Engineer: How does a small helical binder grip a surface where exposed hydrophobic side chains lie among charged and polar ones? It has to cover the former without leaving the latter short of partners.

Analyst: That is the problem posed by this RusA family crossover junction endodeoxyribonuclease from Erysipelotrichaceae, where the site spans a helix and nearby loops. All structures and outcomes here are computed by a prediction model, and real binding may differ.

Engineer: The target sequence is: MITHHLKFTVKGEPVGKGRPRFVRATGRTYTPEKTVSYENLIAVTFEQNFPDFVPWDCPVEVYMTAYFSIPKSFSKKKHQMAVDELICPTKKPDTDNLAKCKDALNGIAWRDDALVVSEHVRKLYSETPRLEIEIYKWEAGE

The starting minibinder is: QEEEKNLADLFLLAFELQQAVENGERNGELFDLFEEYAKETRKAFLSENRRKRYGISEEESKAAYDELIDGIRSLYRSQ

Backbone model:
């Protein structure tokens, strides 16, 4: 049986997708755009893990687990609870913003974003901040 | 040559340097590592396979590489 499952890990602290927000200073200064976006990192990581991948042209399911760094302000007890996944991050970014990061894979993992028929997003703490992504091919009859 | 450096790590280093600068932090060791990876991964960045994947010319690929490297250098040194 052919495996229709992709799994890869994006290193670094997860960042929710947001539109670049800048207010053009009224004739004074403005902050330049970031040189590298989190979406760029996701796409290059996928490319590195799956060289020469041809985007899937079928329905897919996407699972994203965002692991956030544990705040240094946590007590030893709270830190251990975070490691044990007994407490979860409840601050920004929100899960809907994290889910939008999958757009980095449009035209790369799947041909079009309409093919994503199911998605699951979860926020956890970890001593190793990262974004884990799993993509399942949804076959006929599935 | 003993450890093969890859593009995902180059982009991670760039992203982390950008985050550090935004937080008012100056990390010279991280910057030195970025410069090393930039040099070692240039061929991979400019590869024909990547140019075909993104539908870009050799000139466009070189410009994208230069924009990444120069952008990070400028950002880091503006601290």
């Amino acid at each position: 049986m052919i495996t229709h499952h992709l799994k890869f890990t994006v290193k670094g602290e997860p960042v929710g997708k947001g539109r670049p927000r800048f207010v053009r200073a009224t004739g004074r200064t403005y902050t330049p755009e970031k040189t590298v976006s989190y979406e760029n990192l996701i796409a290059v990581t996928f490319e590195q893990n799956f060289p020469d991948f041809v985007p899937w042209d079928c329905p897919v399911e996407v699972y994203m687990t965002a692991y956030f760094s544990i705040p240094k302000s946590f007590s030893k007890k709270k830190h251990q609870m975070a490691v044990d996944e007994l407490i979860c991050p409840t601050k920004k970014p929100d899960t809907d913003n994290l889910a939008k990061c999958k757009d980095a894979l449009n035209g790369i993992a799947w041909r079009d974003d309409a093919l994503v028929v199911s998605e699951h997003v979860r926020k956890l703490y970890s001593e190793t901040p990262r974004l884990e992504i799993e993509i399942y091919k949804w076959e006929a009859g599935e | 040559q003993e450890e093969e450096k890859n593009l995902a790590d180059l982009f991670l280093l760039a992203f982390e340097l950008q985050q550090a600068v935004e937080n008012g932090e100056r990390n010279g060791e991280l910057f030195d590592l970025f410069e090393e990876y930039a040099k070692e991964t240039r061929k991979a960045f400019l590869s024909e396979n990547r140019r075909k994947r993104y539908g870009i010319s050799e000139e466009e690929s070189k410009a994208a590489y230069d924009e990444l490297i120069d952008g990070i250098r400028s950002l880091y040194r503006s601290q």

Mutations are always in the binder, and each variant is built on the running best and compared with it. What about L7M/Q18L, both in helix 1?

Analyst: L7 makes a backbone hydrogen bond to target Q48, and Q18 bonds to the backbone of target T35 and V36. The variant ranks about the same, so the start stays. In a shifted pose, M7 lies against target V44 and L18 against E33 and K34. New packing may offset the lost hydrogen bonds.

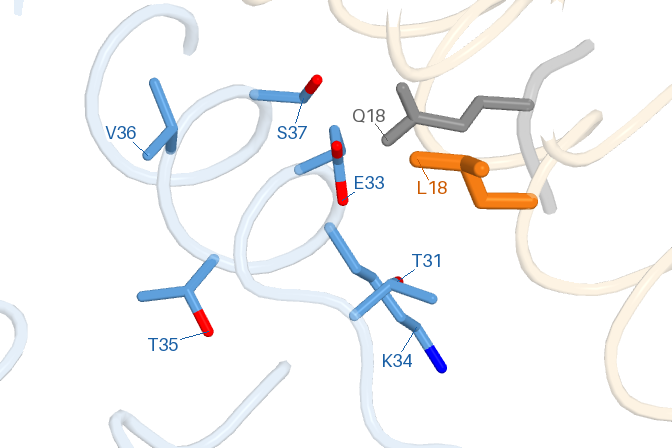
Q18L beside target E33 to S37, with the old side chain gray, the new one orange and target residues blue. Only one of the repeated predictions is pictured each time, with dashes for its possible hydrogen bonds; the text goes by what most predictions agree on, which may be fewer bonds.

Engineer: And N6P/R50H?

Analyst: N6, just before helix 1, rests on target Q48, while R50 in helix 3 forms a salt bridge with target E47. This ranks far worse, with no reliable pose. Histidine is shorter than arginine and mostly neutral, and proline constrains the backbone, so either could be responsible.

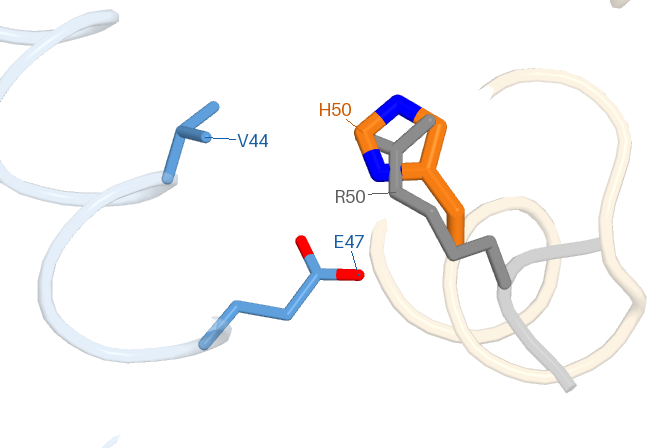
R50H near target V44 and E47, with the variant laid onto the earlier pose.

Engineer: What does L7P/D9L do?

Analyst: L7 has its backbone bond to target Q48, and D9 pairs with target K11. Predicted binding is far worse, and the model cannot place the binder confidently. Proline lacks a backbone NH and leucine cannot form a salt bridge, so both polar links may suffer.

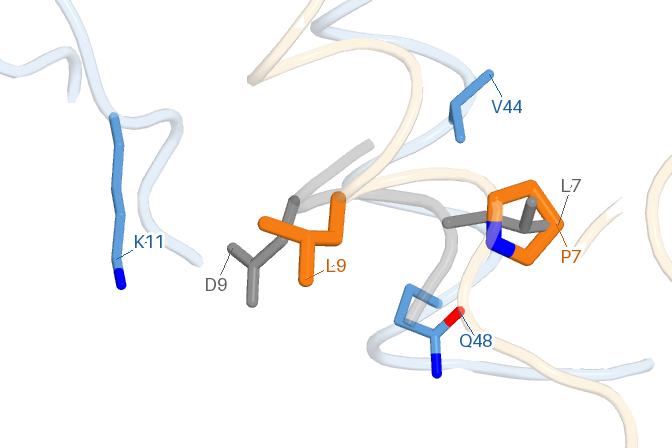
L7P/D9L with target K11, V44 and Q48.

Engineer: How about F11Y/A14M?

Analyst: In helix 1, F11 sits against target V36, N40 and V44, and A14 only grazes V36. The variant comes out ahead in the prediction and becomes the running best. Y11 keeps the ring's contacts, while M14 packs against V36. Methionine's reach plausibly covers that valine better, and tyrosine's hydroxyl may suit the partly polar surroundings, but their shares cannot be separated.

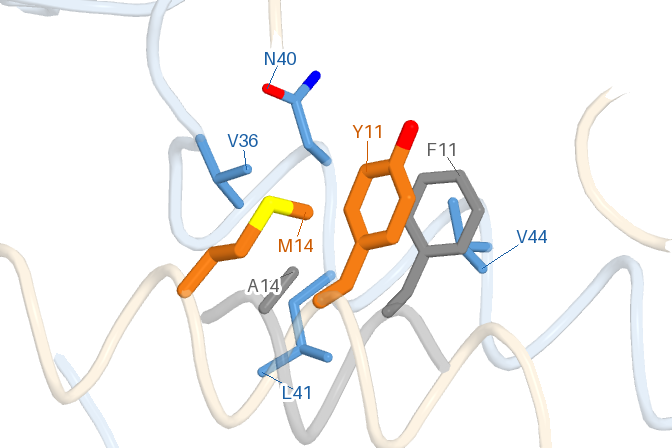
F11Y/A14M with target V36, N40, L41 and V44.

Engineer: What happens with A8L/R50Y?

Analyst: The backbone of A8 bonds to target Q48, and R50 pairs with target E47. The variant falls far behind, without a dependable pose. Leucine may crowd the target helix, and tyrosine cannot supply arginine's charge.

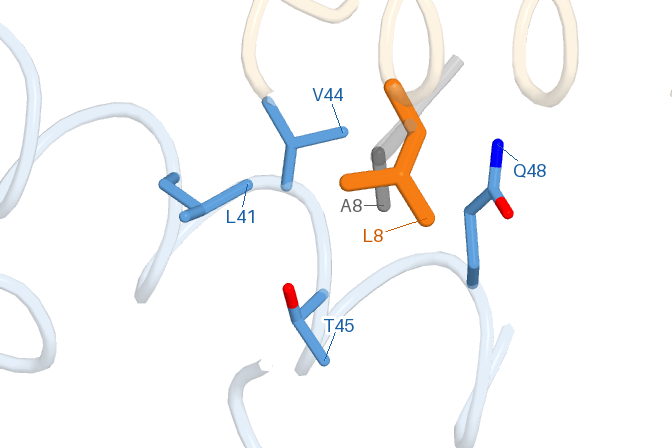
A8L facing target L41, V44, T45 and Q48.

Engineer: And Q18R/E67Q?

Analyst: Q18 touches target T35 and V36 and bonds to the V36 backbone. E67, in helix 4, skims target P32 to K34. This ranks worse. R18 keeps the bond but no longer packs on V36, and Q67 bonds to the P32 backbone. Both mutations make the binder more positive near a lysine-bearing loop, which may be unfavorable.

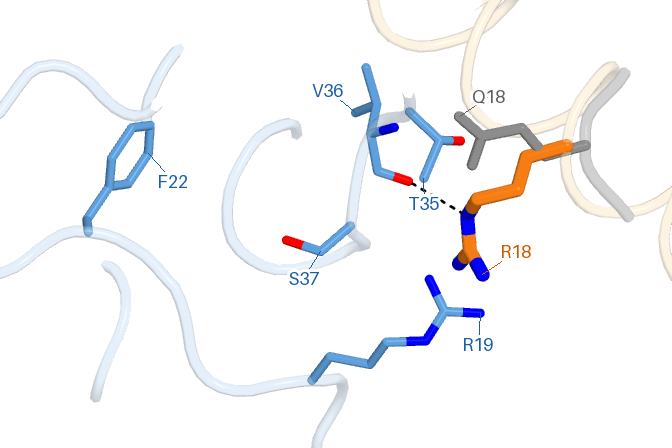
Q18R among target R19, F22, T35, V36 and S37.

Engineer: Where does Q19S/R53A land?

Analyst: Q19 in helix 1 hardly reaches target V15, and R53 in helix 3 leans on target E47. The variant is predicted to bind far worse. The binder shifts, with S19 bonding to target K34 and A53 brushing N106 and G107. The D9 salt bridge and Y11's contact with target V36 disappear. Removing the arginine may loosen the hold around E47.

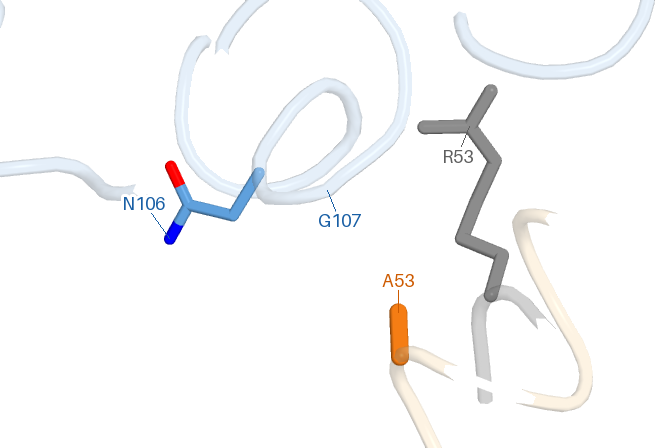
R53A near target N106 and G107, with the old binder laid onto the new pose.

Engineer: What about A8G/M14F?

Analyst: A8 bonds through its backbone to target Q48, and M14 covers target V36. The ranking is far worse, and no trustworthy pose emerges. Glycine tends to weaken a helix, and a rigid ring may not fit where flexible methionine does.

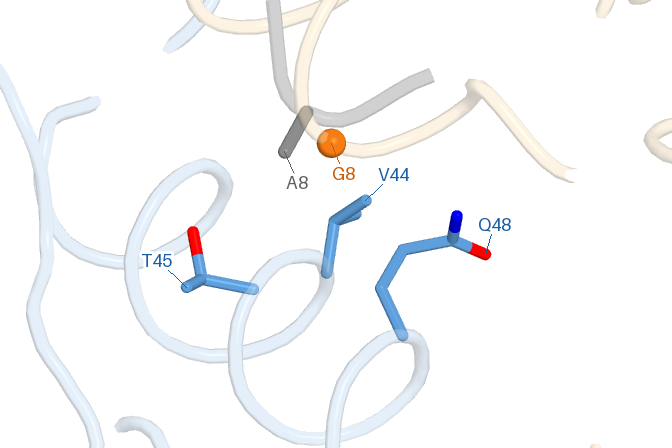
A8G opposite target V44, T45 and Q48.

Engineer: And Y11Q/F45V?

Analyst: Y11 lies across target V36, N40 and V44, while F45 in helix 2 has no lasting target contact. This comes out behind. Q11 bonds to target N40 and touches L41, but the pose moves, losing the backbone bonds to target Q48 and the D9 salt bridge. A hydrogen bond may be poor compensation for a broad ring, though V45 could also disturb the binder's fold.

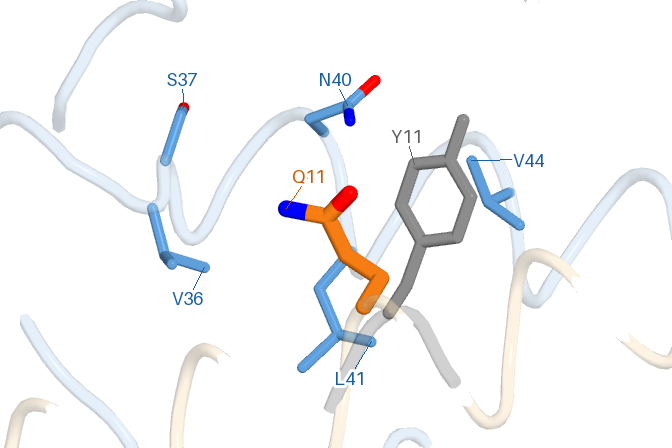
Y11Q with target V36, S37, N40, L41 and V44.

Engineer: How does Y11F/N49D fare?

Analyst: Y11 has those same contacts, and N49 in helix 3 bonds to target D52. It ranks worse. F11 touches target N40, L41 and V44 but leaves V36, and D49 has no steady partner. The hydroxyl may matter, or the new aspartate may be repelled by D52.

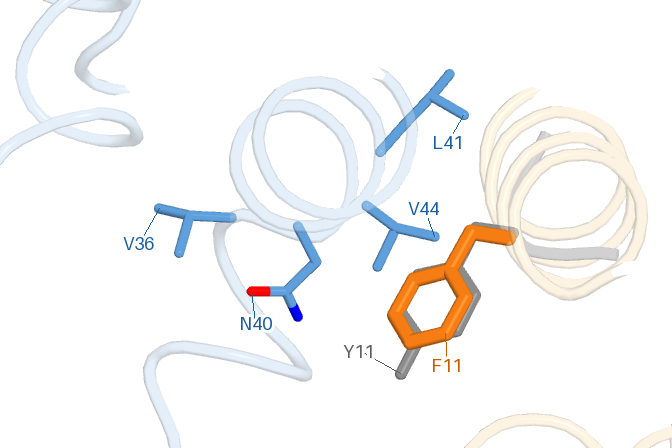
Y11F with target V36, N40, L41 and V44.

Engineer: What of F15H/I56A?

Analyst: F15 in helix 1 packs against the target's V15, S37 and Y38, whereas I56, in a loop, has no consistent target contact. The prediction puts this behind. H15 bonds to the target E13 backbone and touches the target's V15, Y38 and L41, but the binder shifts and loses the D9 salt bridge. The polar ring may pull helix 1 out of position, or A56 may act through the fold.

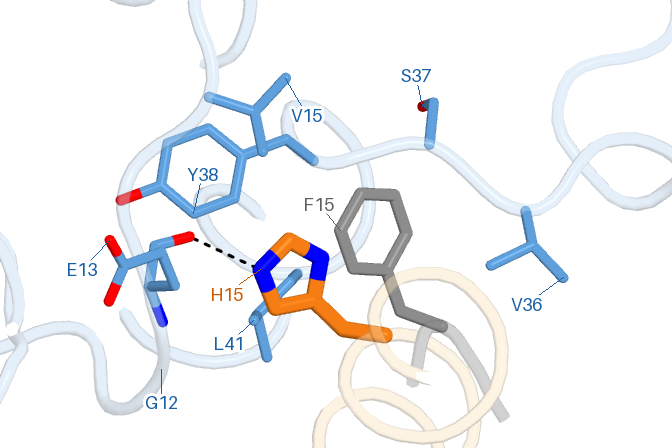
F15H among target E13, V15, S37, Y38 and L41.

Engineer: And L12Q/R50G?

Analyst: L12 in helix 1 nestles against target K11 and L41, and R50 pairs with target E47. The variant ranks far worse and has no credible pose. Glutamine puts a polar group on a hydrophobic patch, while glycine removes the salt bridge, so both are plausible causes.

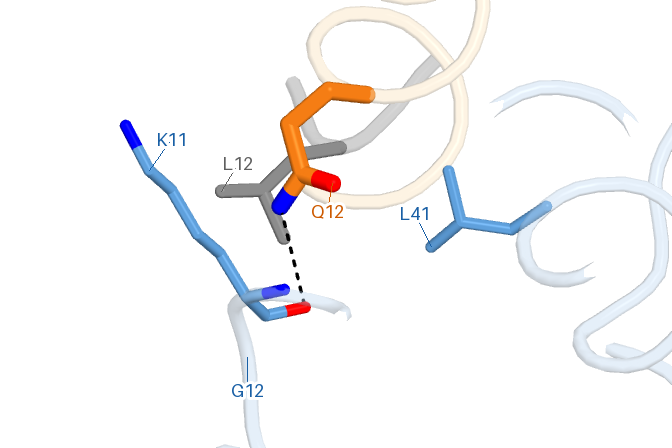
L12Q beside target K11, G12 and L41.

Engineer: What does L7R/Q19L bring?

Analyst: L7 touches target V44 and bonds to Q48, while Q19 just brushes the target's V15. Binding is predicted to be far worse. R7 gains a salt bridge to target E47 and L19 meets K34, but the pose shifts, and both Y11 and M14 leave target V36. The new contacts seem to come at the expense of that packing.

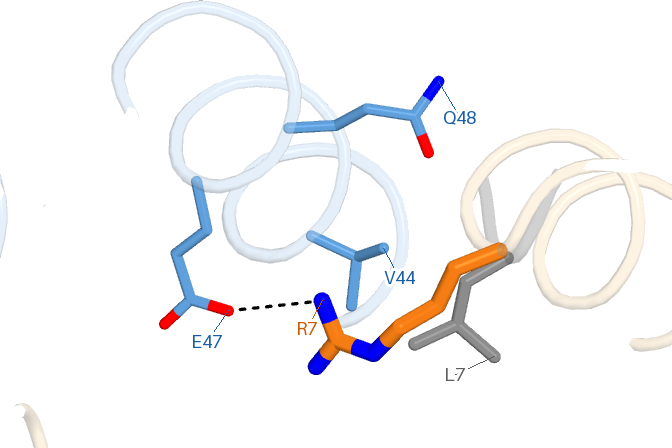
L7R with target V44, E47 and Q48.

Engineer: How about N6T/F15V?

Analyst: N6 touches and hydrogen-bonds to target Q48, and F15 lies on the target's V15, S37 and Y38. This ranks better and becomes the running best. T6 keeps both interactions with Q48, while the binder's V15 only skims target V36 and S37. Threonine often caps the start of a helix well, and a small nonpolar residue at 15 may ease the fit, but the contacts don't explain the gain.

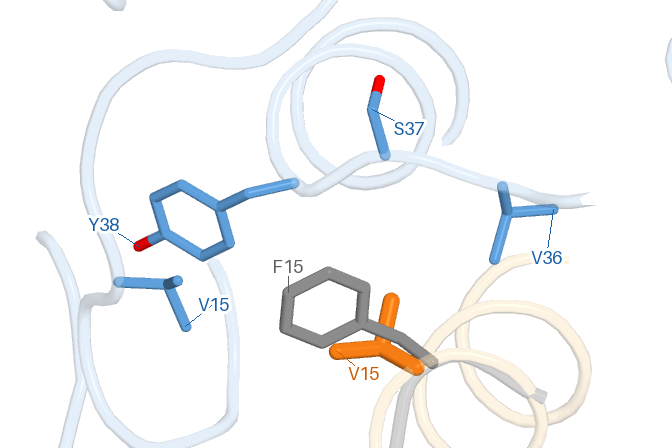
F15V near the target's V15, V36, S37 and Y38.

Engineer: And Y11L/Q18N?

Analyst: Y11 now spans target V36, N40, L41 and V44, and Q18 touches target T35 and bonds to the V36 backbone. The variant comes out far behind. L11 misses V36, N18 finds no stable contact, and the shifted binder loses its T6 and D9 links. Both replacements may simply be too short.

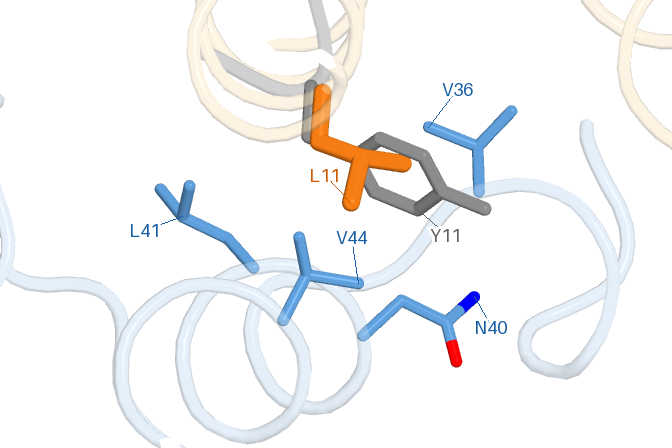
Y11L with target V36, N40, L41 and V44.

Engineer: What happens with M14A/I72V?

Analyst: M14 covers target V36, and I72 in helix 4 grazes target K34 and T35. It ranks far worse. A14 still touches V36 and V72 remains marginal, but the pose moves and the T6 bond to target Q48 goes. That fits a role for methionine's bulk, although V72 might also loosen the binder's core.

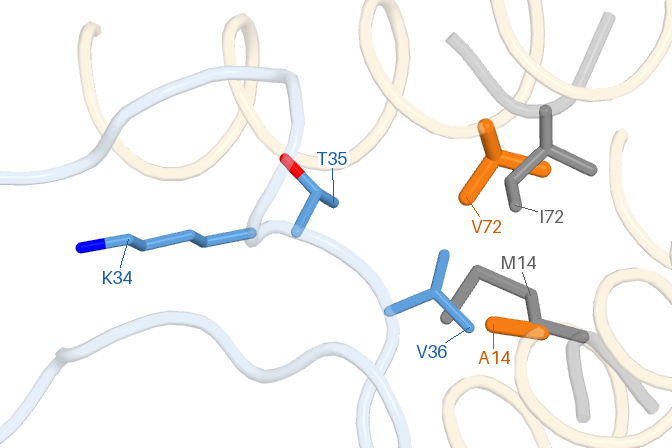
M14A/I72V beside target K34, T35 and V36.

Engineer: And Q18A/K62E?

Analyst: Q18 holds target T35 and the V36 backbone, while K62 in helix 4 has no regular target contact. This is predicted to bind worse. A18 meets target K34 in a shifted pose, E62 stays uninvolved, and T6 leaves target Q48. Alanine cannot make the side-chain hydrogen bond and may be too small to compensate by packing, as leucine perhaps did.

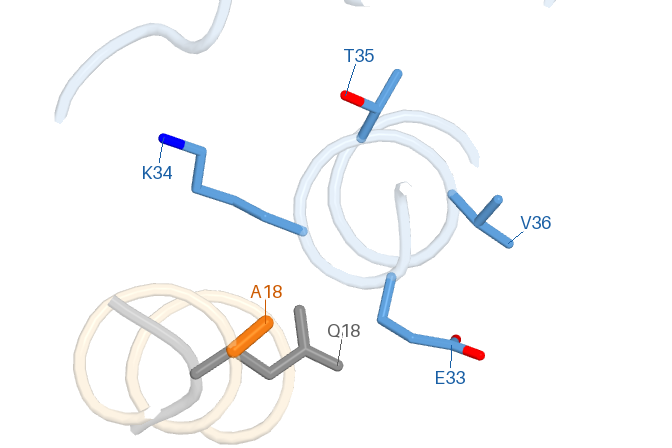
Q18A with target E33, K34, T35 and V36.

Engineer: What about L12V/N49G?

Analyst: L12 sits on target K11 and L41, and N49 bonds to target D52. The ranking is essentially unchanged, so the running best stays. V12 keeps both contacts despite a shift in pose, and G49 loses the bond. A smaller hydrophobe appears adequate at 12, and the D52 bond may be dispensable.

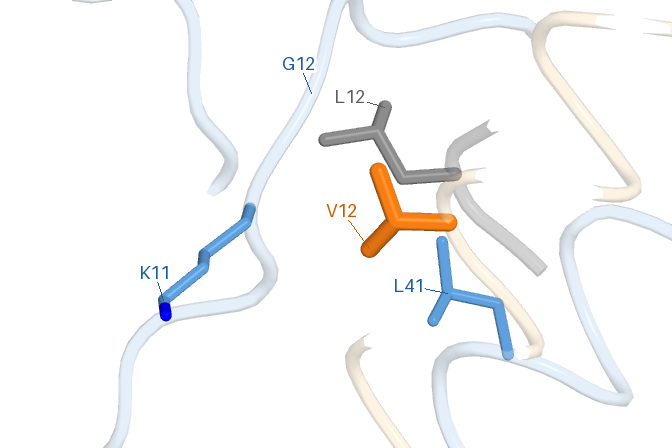
L12V beside target K11, G12 and L41.

Engineer: And E60V/A64F?

Analyst: Both are in helix 4, where E60 barely reaches target T26 and A64 makes no steady contact. The variant ranks worse. F64 packs on target P32, while V60 has no lasting partner. The contacts don't explain the decline, though exposed hydrophobic side chains may carry a cost.

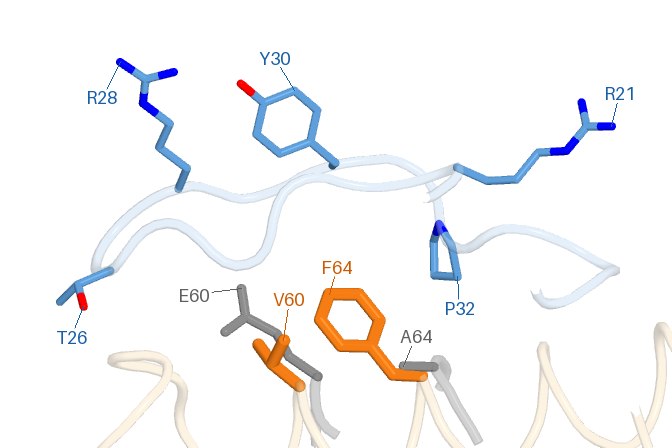
E60V/A64F near target R21, T26, R28, Y30 and P32.

Engineer: Which design is best overall?

Analyst: The one carrying N6T/F11Y/A14M/F15V, which ranks better than the start and has a confidently predicted interface. Its sequence is: QEEEKTLADLYLLMVELQQAVENGERNGELFDLFEEYAKETRKAFLSENRRKRYGISEEESKAAYDELIDGIRSLYRSQ

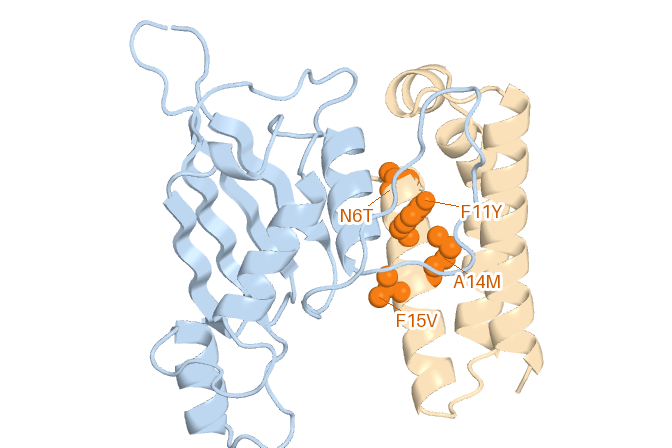
The final complex, with the target pale blue, the binder pale orange and side chains that differ from the start as orange spheres.

Engineer: So what does this target want from a binder?

Analyst: The predictions favor a helix that covers target V36, L41 and V44. On the binder, that means tyrosine at 11, flexible methionine at 14, and leucine or valine at 12. Position 15 can be small and nonpolar. Glutamine at 18 reaches the target backbone, although leucine seems tolerated.

Polar links surround that patch. The binder's T6 and A8 backbone engage target Q48, D9 pairs with target K11, and R50, R53 and Y54 gather around target E47. Every variant replacing either arginine ranks far worse.

The predictions argue against proline near the start of helix 1, replacing A8, shortening 11, 14 or 18, and adding contacts that displace the packing on target V36. Since the mutations come in pairs, each single-position preference remains an inference.